# Swapping side chains on a minibinder for TusB

How does a small protein cover a greasy patch bordered by acids while also pairing with an exposed strand edge? The patch offers hydrophobic contact, the carboxylates are costly to bury without partners, and the strand demands precise backbone geometry. This site on TusB, a sulfurtransferase complex subunit from Dasania, poses all of these problems at once.

The target sequence: MSSLHIVNKSPLSHSCLDECLSCCQQGDELLLIEDGVLALSSLKPQQLDKLNALGLQPYVLAADVAARGLSTRLLPPFQSCDDTGFVDLCVKHPKSISWF

The 68-residue starting binder: MEELLKKAEKIAEENKYDMPLQYIYRILLRWIEEGRSDEEIRDAIRKLIEYAELQKKYGGVTRRSKNQ

Predicted complex (target, then binder):
């Protein structure tokens, strides 16, 4: 049973992403929304190592990336997610966990 | 389509504190305002209903960020 993890806080100001990564299992997916997309400019090497070890490619909500002027930072392992992608992710996984 | 919209509204009202559900509902309302096709809107409503059923069955969790 896989889970969708949603993080809405900046990794610079909150531990949400670190807490989330400590709970993620193989097959889970990660979606960053609102200030959580600031991970695009502030991801620590240890966080990247954890993503790679789990095989995670985090989604970032495109509208939140654009609103913060981060579109040029959208590089692997991150991938863009639009409104349709958000809805699809929510029904793809049986369980959703929000780290707010 | 009107019956589906009423169902979507009821689901959103019953789940005020499920933030992914509220996001899907806000997307639905925005797509209606933008004049998206009936097929797209019906698909979004079906997925809202499906998401709500998944939460009933498996239980979603909101975790609050500690001390910031």
């Amino acid at each position: 049973m896989s889970s969708l993890h949603i993080v809405n806080k900046s990794p610079l100001s909150h531990s949400c992403l670190d807490e989330c990564l400590s709970c993620c299992q193989q097959g889970d997916e990660l979606l960053l929304i609102e200030d959580g997309v600031l991970a695009l400019s502030s991801l620590k090497p240890q966080q990247l190592d954890k993503l790679n070890a789990l095989g995670l490619q985090p989604y970032v909500l495109a509208a939140d990336v654009a609103a913060r002027g981060l579109s040029t930072r959208l590089l692997p392992p991150f991938q863009s997610c639009d409104d349709t992608g958000f809805v699809d992710l929510c029904v793809k996984h049986p369980k959703s966990i929000s780290w707010f | 389509m009107e019956e589906l919209l009423k169902k979507a509204e009821k689901i959103a009202e019953e789940n005020k504190y499920d933030m992914p559900l509220q996001y899907i509902y806000r997307i639905l309302l925005r797509w209606i305002e933008e004049g998206r096709s009936d097929e797209e809107i019906r698909d979004a409503i079906r997925k809202l209903i499906e998401y709500a059923e998944l939460q009933k069955k498996y239980g979603g969790v909101t975790r609050r960020s500690k001390n910031q």

Nothing here has been tested at the bench: the structures and all effects on binding are a model's predictions.

The binder's second and third helices lie over the target's Phe86, Val87, Cys90 and Val91, and a short binder strand pairs with the target strand running from Ser96 to Phe100. In each round, a script makes several swaps in the template, meaning the best design so far.

## Round 1: Y23F/L54M/Y58L/G59P

Y23F/L54M/Y58L/G59P underperforms the starting template in silico and is dropped. In the binder's second helix, Tyr23 hydrogen-bonds to target Glu34 and touches Ile33 and Phe86. Phenylalanine, lacking the hydroxyl, loses that bond and rests against target Leu61 and Phe86. Binder Met54 and Leu58 preserve their predecessors' contacts, while Pro59 adds a backbone hydrogen bond to target Lys95. The missing hydroxyl is a plausible cost, though it is not tested alone.

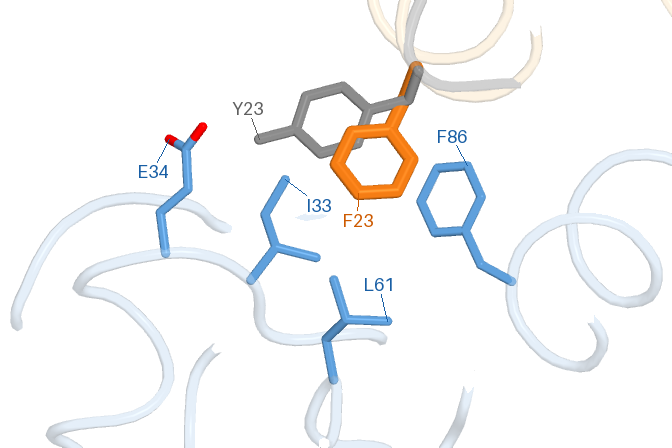
Y23F, with the old side chain in gray, the new one in orange, and target Ile33, Glu34, Leu61 and Phe86 in blue. The close-ups each come from a single predicted structure, whose polar contacts are dashed; the description keeps to bonds found in a majority of the models.

## Round 2: I27H/L54W/Q55M/Q68L

With I27H/L54W/Q55M/Q68L, the modelled interface deteriorates sharply, and the template stays. Binder Ile27 normally covers target Asp83, Phe86 and Val87, while Leu54 meets target Val91 and Pro94. A polar histidine and a bulky tryptophan could each spoil that fit, but the variant cannot be placed reliably, so its contacts are unknown.

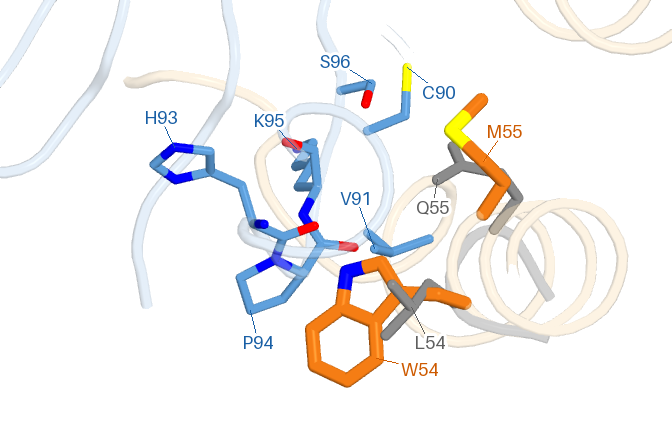
L54W/Q55M laid onto the template's pose, near target Val91, Pro94 and Ser96.

## Round 3: Y23R/T62Q

Y23R/T62Q outperforms the template in silico and replaces it. Binder Arg23 trades tyrosine's hydrogen bond to target Glu34 for a salt bridge with Asp64, still touching Phe86. Arginine seems suited to this boundary, with a hydrocarbon stem for the ring and a charged tip for the acid. On the binder strand, Gln62 leans on target Phe100, whereas threonine meets Ser98. Either swap may contribute.

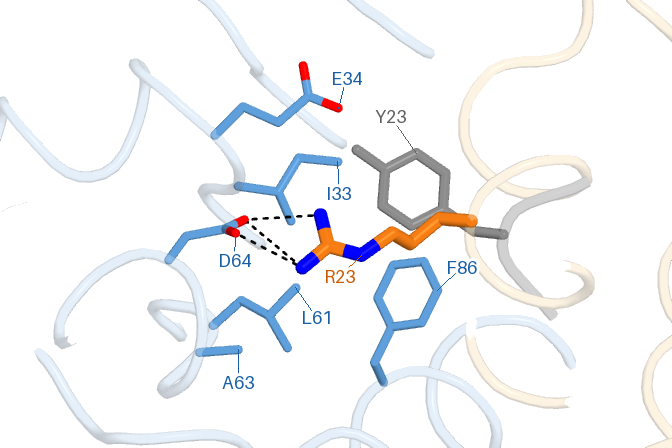
Y23R among target Glu34, Leu61, Asp64 and Phe86.

## Round 4: K47M/E50F/G59W

K47M/E50F/G59W underperforms by a wide margin in silico and is discarded. In the template's third helix, Lys47 lies across target Val87 and Val91 and pairs with Asp88, while binder Glu50 also touches Val91. Methionine cannot form that salt bridge, and tryptophan may strain the binder loop at Gly59. These remain guesses, since the model finds no dependable placement for the variant.

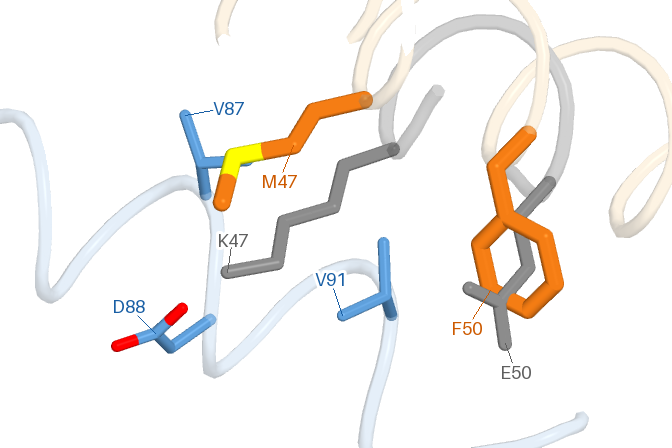
K47M/E50F beside target Val87, Asp88 and Val91.

## Round 5: K10R/R46Y

K10R/R46Y leaves the modelled interface essentially unchanged, so the template stands. These positions, in the binder's first and third helices, make no lasting contact with TusB before or after the swaps, which probably explains the indifference.

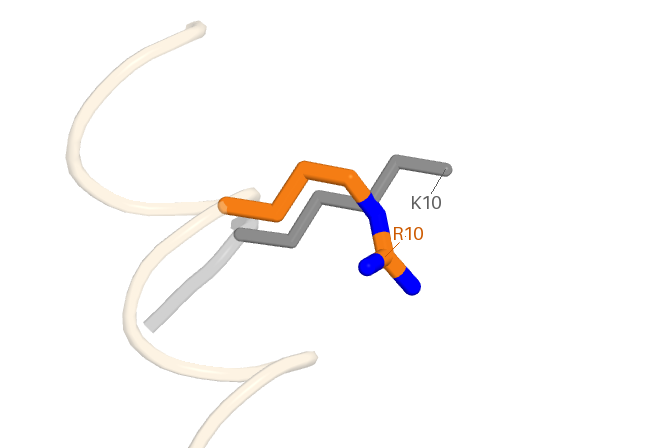
K10R, with no target residue near enough to draw.

## Round 6: R23H/R36K/V61I/R63P

After R23H/R36K/V61I/R63P, the modelled interface deteriorates severely, and none of the swaps is kept. Binder His23 still touches target Phe86 but loses the bridge to Asp64. The backbone hydrogen bonds from binder positions 61 and 63 to target Ser96, Ser98 and Phe100 also vanish. Proline has no amide hydrogen to donate, making Pro63 a likely cause of the unzipping. Binder position 36 has no steady contact either way.

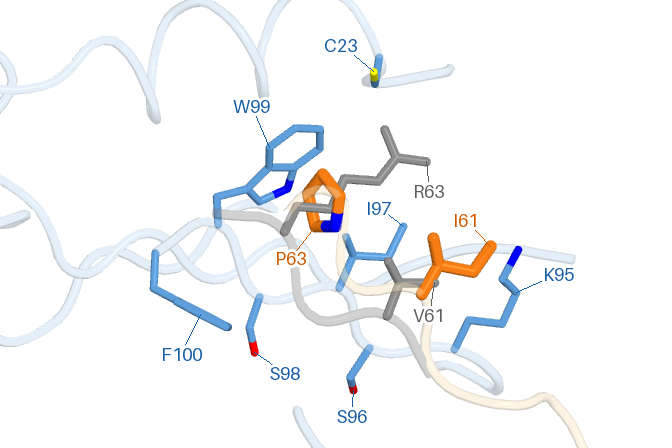
R63P/V61I along target Ser96, Ile97, Ser98, Trp99 and Phe100.

## Round 7: A44V/R63I/Q68N

With A44V/R63I/Q68N, the modelled interface improves, giving a new template. Binder Ile63 retains arginine's backbone bonds and its contact with target Trp99, and also reaches Ile97. Its branched, nonpolar side chain favors strands and plausibly suits those neighbors. At the binder's tail, Gln68 mainly engages target His14, whereas Asn68 bonds to the backbone of Pro11, Ser13, His14 and Ser15. Binder Val44, like alanine, makes no regular contact. The credit cannot be divided.

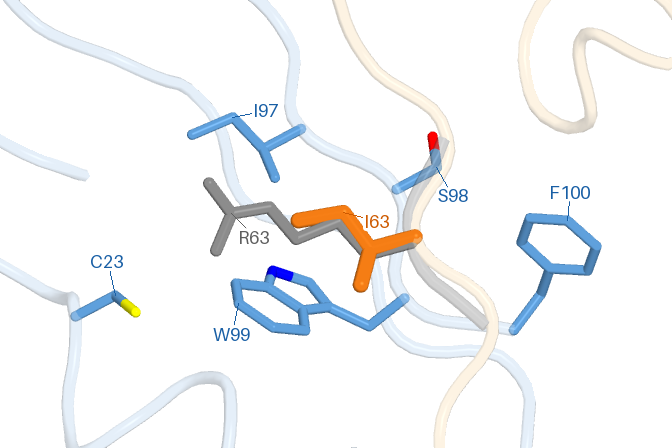
R63I next to target Ile97, Ser98, Trp99 and Phe100.

## Round 8: V61H/R64W

V61H/R64W heavily underperforms the template in silico and is set aside. Binder Val61 pairs with the backbone of target Ser96 and Ser98 and rests on Ile97; histidine loses the pairing and only grazes the strand. Binder Trp64 largely gives up arginine's contact with target Phe100. Farther off, binder Arg26 loses its salt bridge to target Glu34, suggesting that the disturbance spreads.

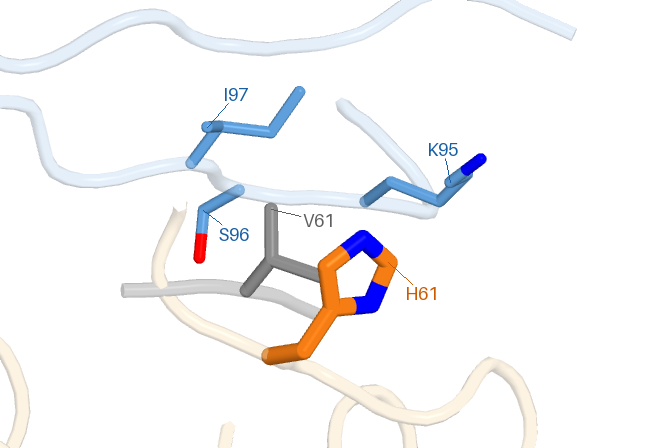
V61H opposite target Lys95, Ser96 and Ile97.

## Round 9: E50L/K66P

E50L/K66P performs about level with the template in silico and is not adopted. Binder Leu50 touches target Val91 just as glutamate does. In the tail, Pro66 forfeits lysine's backbone hydrogen bonds to target Ser15 and Glu19. Those bonds may matter little, or the leucine may offset their loss.

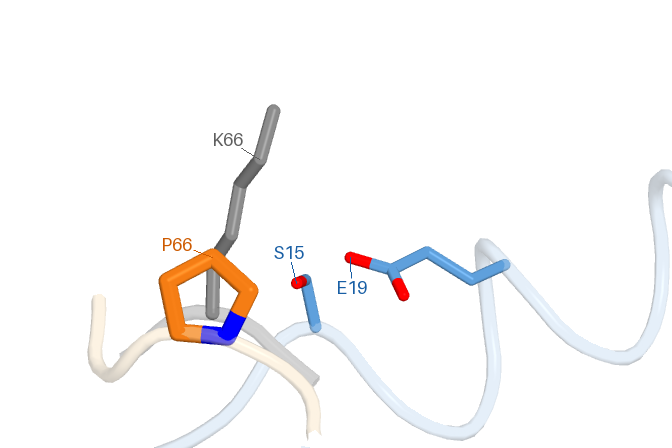
K66P near target Ser15 and Glu19.

## Round 10: K47I/L54K/G59D/G60E

Under K47I/L54K/G59D/G60E, the modelled interface deteriorates drastically, and the template holds. No trustworthy arrangement of the complex emerges, leaving only the old contacts as clues. The swaps remove the binder's partner for target Asp88, put a charge where Leu54 meets target Val91, and replace flexible glycines that may help the binder turn into its strand.

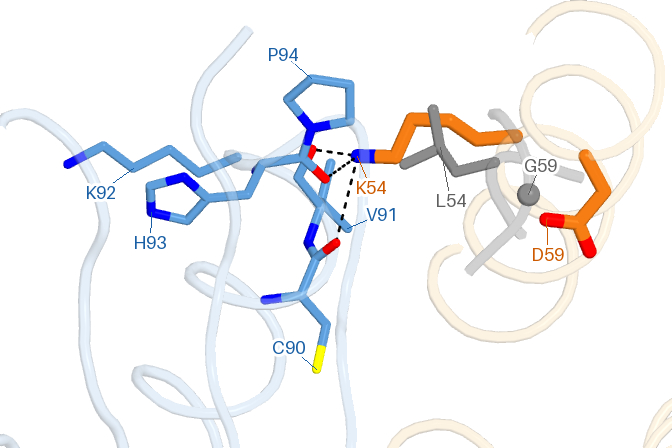
L54K/G59D with target Val91, Lys92, His93 and Pro94.

## Round 11: R23W/Q55S

R23W/Q55S greatly underperforms in silico and goes no further. Binder Trp23 spreads over target Ile6, Asn8, Ile33, Phe86 and Ser98, but the Asp64 salt bridge is gone. Meanwhile, binder Met19 loses target Ile6, Asn8 and Ile33, so the big ring appears to win its contacts by displacing a neighbor. Binder position 55 only skims the target with either side chain.

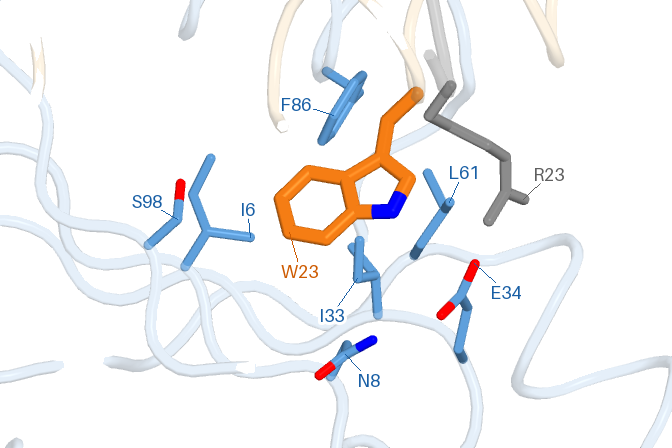
R23W amid target Ile6, Asn8, Ile33, Phe86 and Ser98.

## Round 12: R30K/V61I/R64K

R30K/V61I/R64K makes no appreciable difference to the modelled interface, and the template remains. Each replacement does its predecessor's job: binder Lys30 bridges to target Asp83, Ile61 maintains the strand pairing, and Lys64 lies against target Phe100. This suggests that V61I was not, by itself, the trouble in round 6.

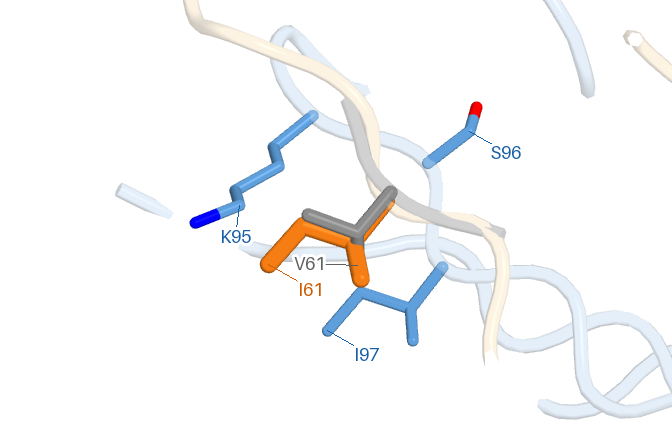
V61I alongside target Lys95, Ser96 and Ile97.

## Round 13: P20A/W31F/Y51F/R64K

P20A/W31F/Y51F/R64K outperforms in silico and becomes the template. Binder Phe31 settles against target Asp83, which tryptophan only brushes, while Ala20 gives up most of proline's contact with target Ile6. Binder Phe51 still meets target Cys90 and Ser96, and Lys64 still meets target Phe100. Binder Ile27 regains target Val87, perhaps because the helix reseats, although binder Asp43 now approaches the like charge of target Asp88. These mixed changes do not clearly explain the gain.

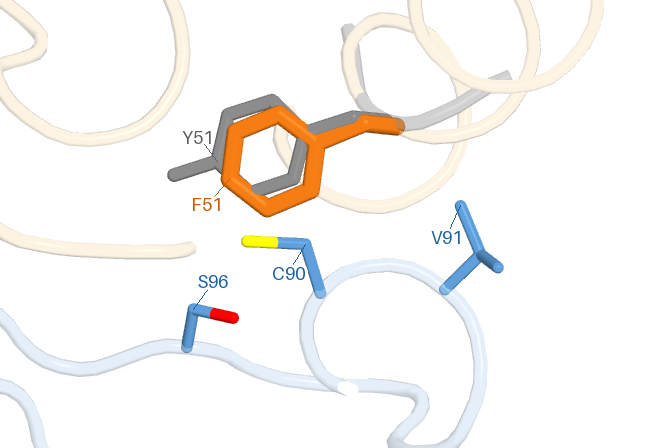
Y51F by target Cys90, Val91 and Ser96.

## Round 14: A20L/V61Y/S65Y

With A20L/V61Y/S65Y, the modelled interface deteriorates, so the swaps are left behind. Binder Leu20 gains firmer contact with target Ile6 and Phe86, and Tyr61 keeps the strand paired. Binder Tyr65 exchanges serine's hydrogen bonds to target Ser15 for one to Glu19. The bridge from binder Arg26 to target Glu34 also disappears, hinting that the added bulk shifts the fit.

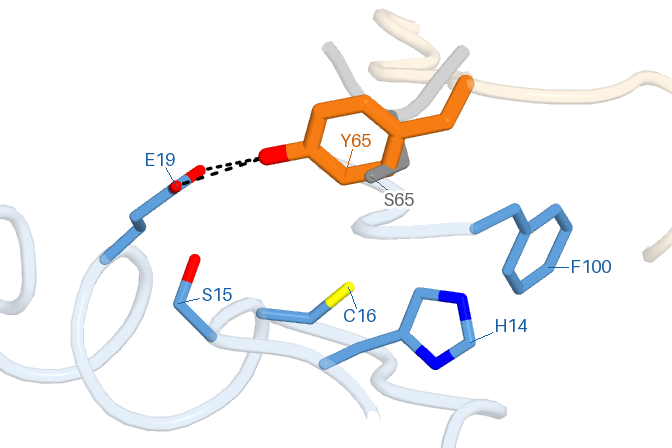
S65Y, with the old binder laid onto the new pose, near target Ser15, Cys16, Glu19 and Phe100.

## Round 15: I27K/K64Y

I27K/K64Y underperforms badly in silico, leaving the template in place. Binder Lys27 finds hydrogen bonds to target Thr84 and the Asp83 backbone, but abandons isoleucine's contact with Phe86. Binder Arg26 again loses target Glu34. Since Tyr64 retains the contact with target Phe100, the likelier cost is a charged group replacing hydrophobic cover at position 27.

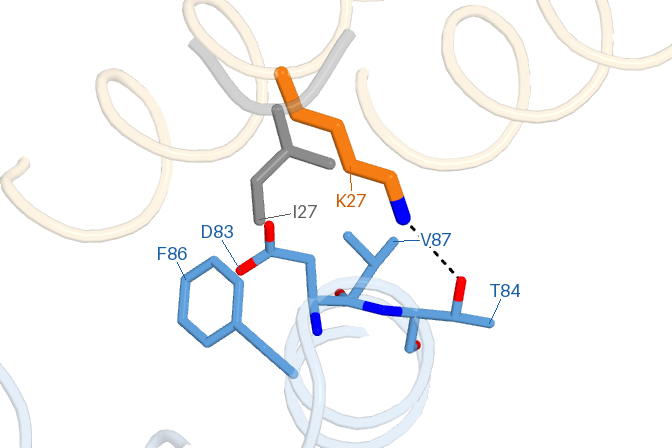
I27K against target Asp83, Thr84, Phe86 and Val87.

## Round 16: R30K/Q55I/V61I/K66P

R30K/Q55I/V61I/K66P roughly matches the template in silico and does not displace it. Binder Lys30 and Ile61 again preserve the salt bridge and strand pairing. Ile55 loses glutamine's hydrogen bond to the backbone of target Ser96, and Pro66 loses the bond to target Glu19. New bonds from binder Asn68 to target His14 and Phe100 may compensate.

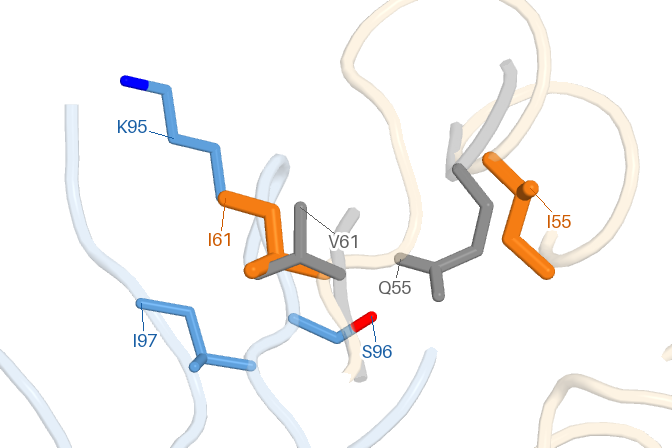
V61I/Q55I around target Lys95, Ser96 and Ile97.

## Round 17: R23A/R30A/Q55S

Following R23A/R30A/Q55S, the modelled interface deteriorates, and the template is retained. The alanines erase the salt bridges to target Asp64 and Asp83, though binder Ala23 still touches target Phe86. Binder Ser55 drops the bond to target Ser96. Round 16 tolerates losing that bond, so the missing charges are the stronger suspects.

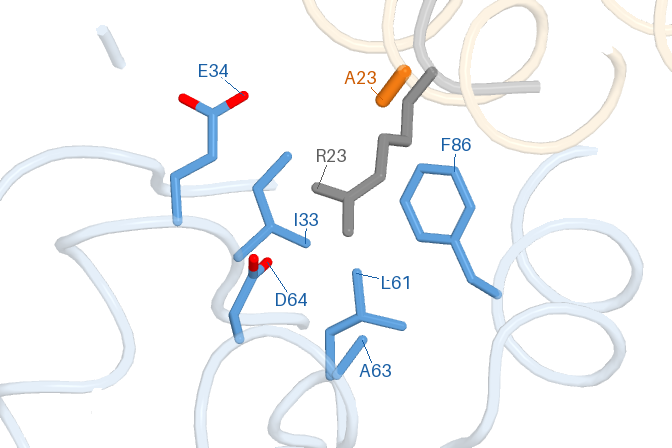
R23A facing target Glu34, Leu61, Asp64 and Phe86.

## Round 18: R30Y/K47V

R30Y/K47V underperforms in silico and is not carried forward. Binder Tyr30 makes only glancing contact with target Asp83. Binder Val47 still covers target Val87 and Val91 but cannot pair with Asp88, and binder Ile24 slips off Val87. Nonpolar contact alone apparently does not replace the lost salt bridges.

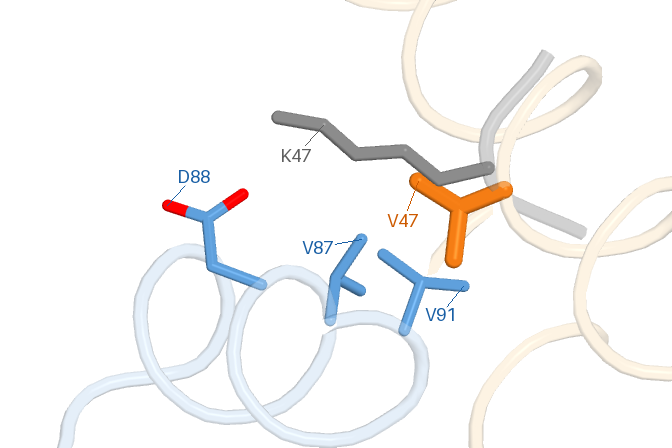
K47V over target Val87, Asp88 and Val91.

## Round 19: M19N/F51I/I63Y

With M19N/F51I/I63Y, the modelled interface deteriorates steeply, and the template is unchanged. Binder Met19 nestles against target Asn8, Ser98 and Phe100. Asparagine loses Phe100 while forming hydrogen bonds to target Ile6, Asn8, Ser98 and Trp99, which may not repay the cost of stripping water from its amide. Binder Ile51 keeps target Cys90 but trades Ser96 for Val91, and Tyr63 preserves the strand contacts. Binder Ile27 and Phe31 also lose contacts, so no single cause is established.

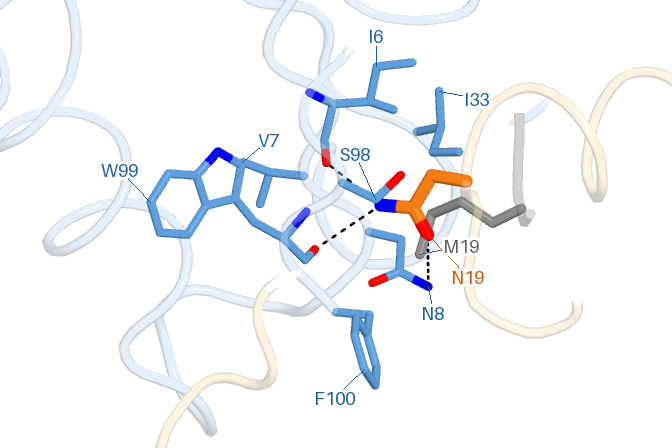
M19N surrounded by target Ile6, Asn8, Ser98, Trp99 and Phe100.

## The resulting design

The best design is the template from round 13, which far outperforms the start in silico. It combines Y23R/T62Q, A44V/R63I/Q68N and P20A/W31F/Y51F/R64K, and its interface is predicted with confidence.

Its sequence: MEELLKKAEKIAEENKYDMALQRIYRILLRFIEEGRSDEEIRDVIRKLIEFAELQKKYGGVQIKSKNN

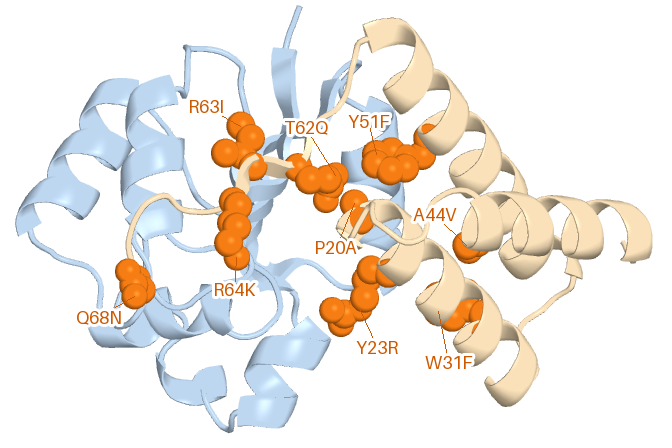
The whole final complex, with TusB in pale blue, the binder in pale orange, and side chains that differ from the start as orange spheres.

## What TusB asks of a binder

Because the swaps come in groups, preferences at single positions are inferences. The predictions favor a hydrophobic center, with binder Ile24, Ile27, Phe51 and Leu54 covering target Phe86, Val87, Cys90 and Val91, and binder Met19 beside target Phe100. Around it, they favor long, positive side chains: binder Arg23, Arg26, Arg30 and Lys47 answer target Asp64, Glu34, Asp83 and Asp88, respectively. Lysine also serves at position 30.

Along the target's strand edge, the predictions favor intact backbone pairing, with valine or isoleucine at binder position 61 and isoleucine at 63. Small polar residues at binder positions 65 and 68 can bond to the backbone around target Ser15, while position 66 appears forgiving.

The changes to avoid, by these predictions, are proline or histidine swaps that unpair the strand, polar replacements in the hydrophobic center, a bulky tryptophan at binder position 23, and removal of the charges facing the target's acids. Extra contacts are a poor guide when they come at the expense of that arrangement.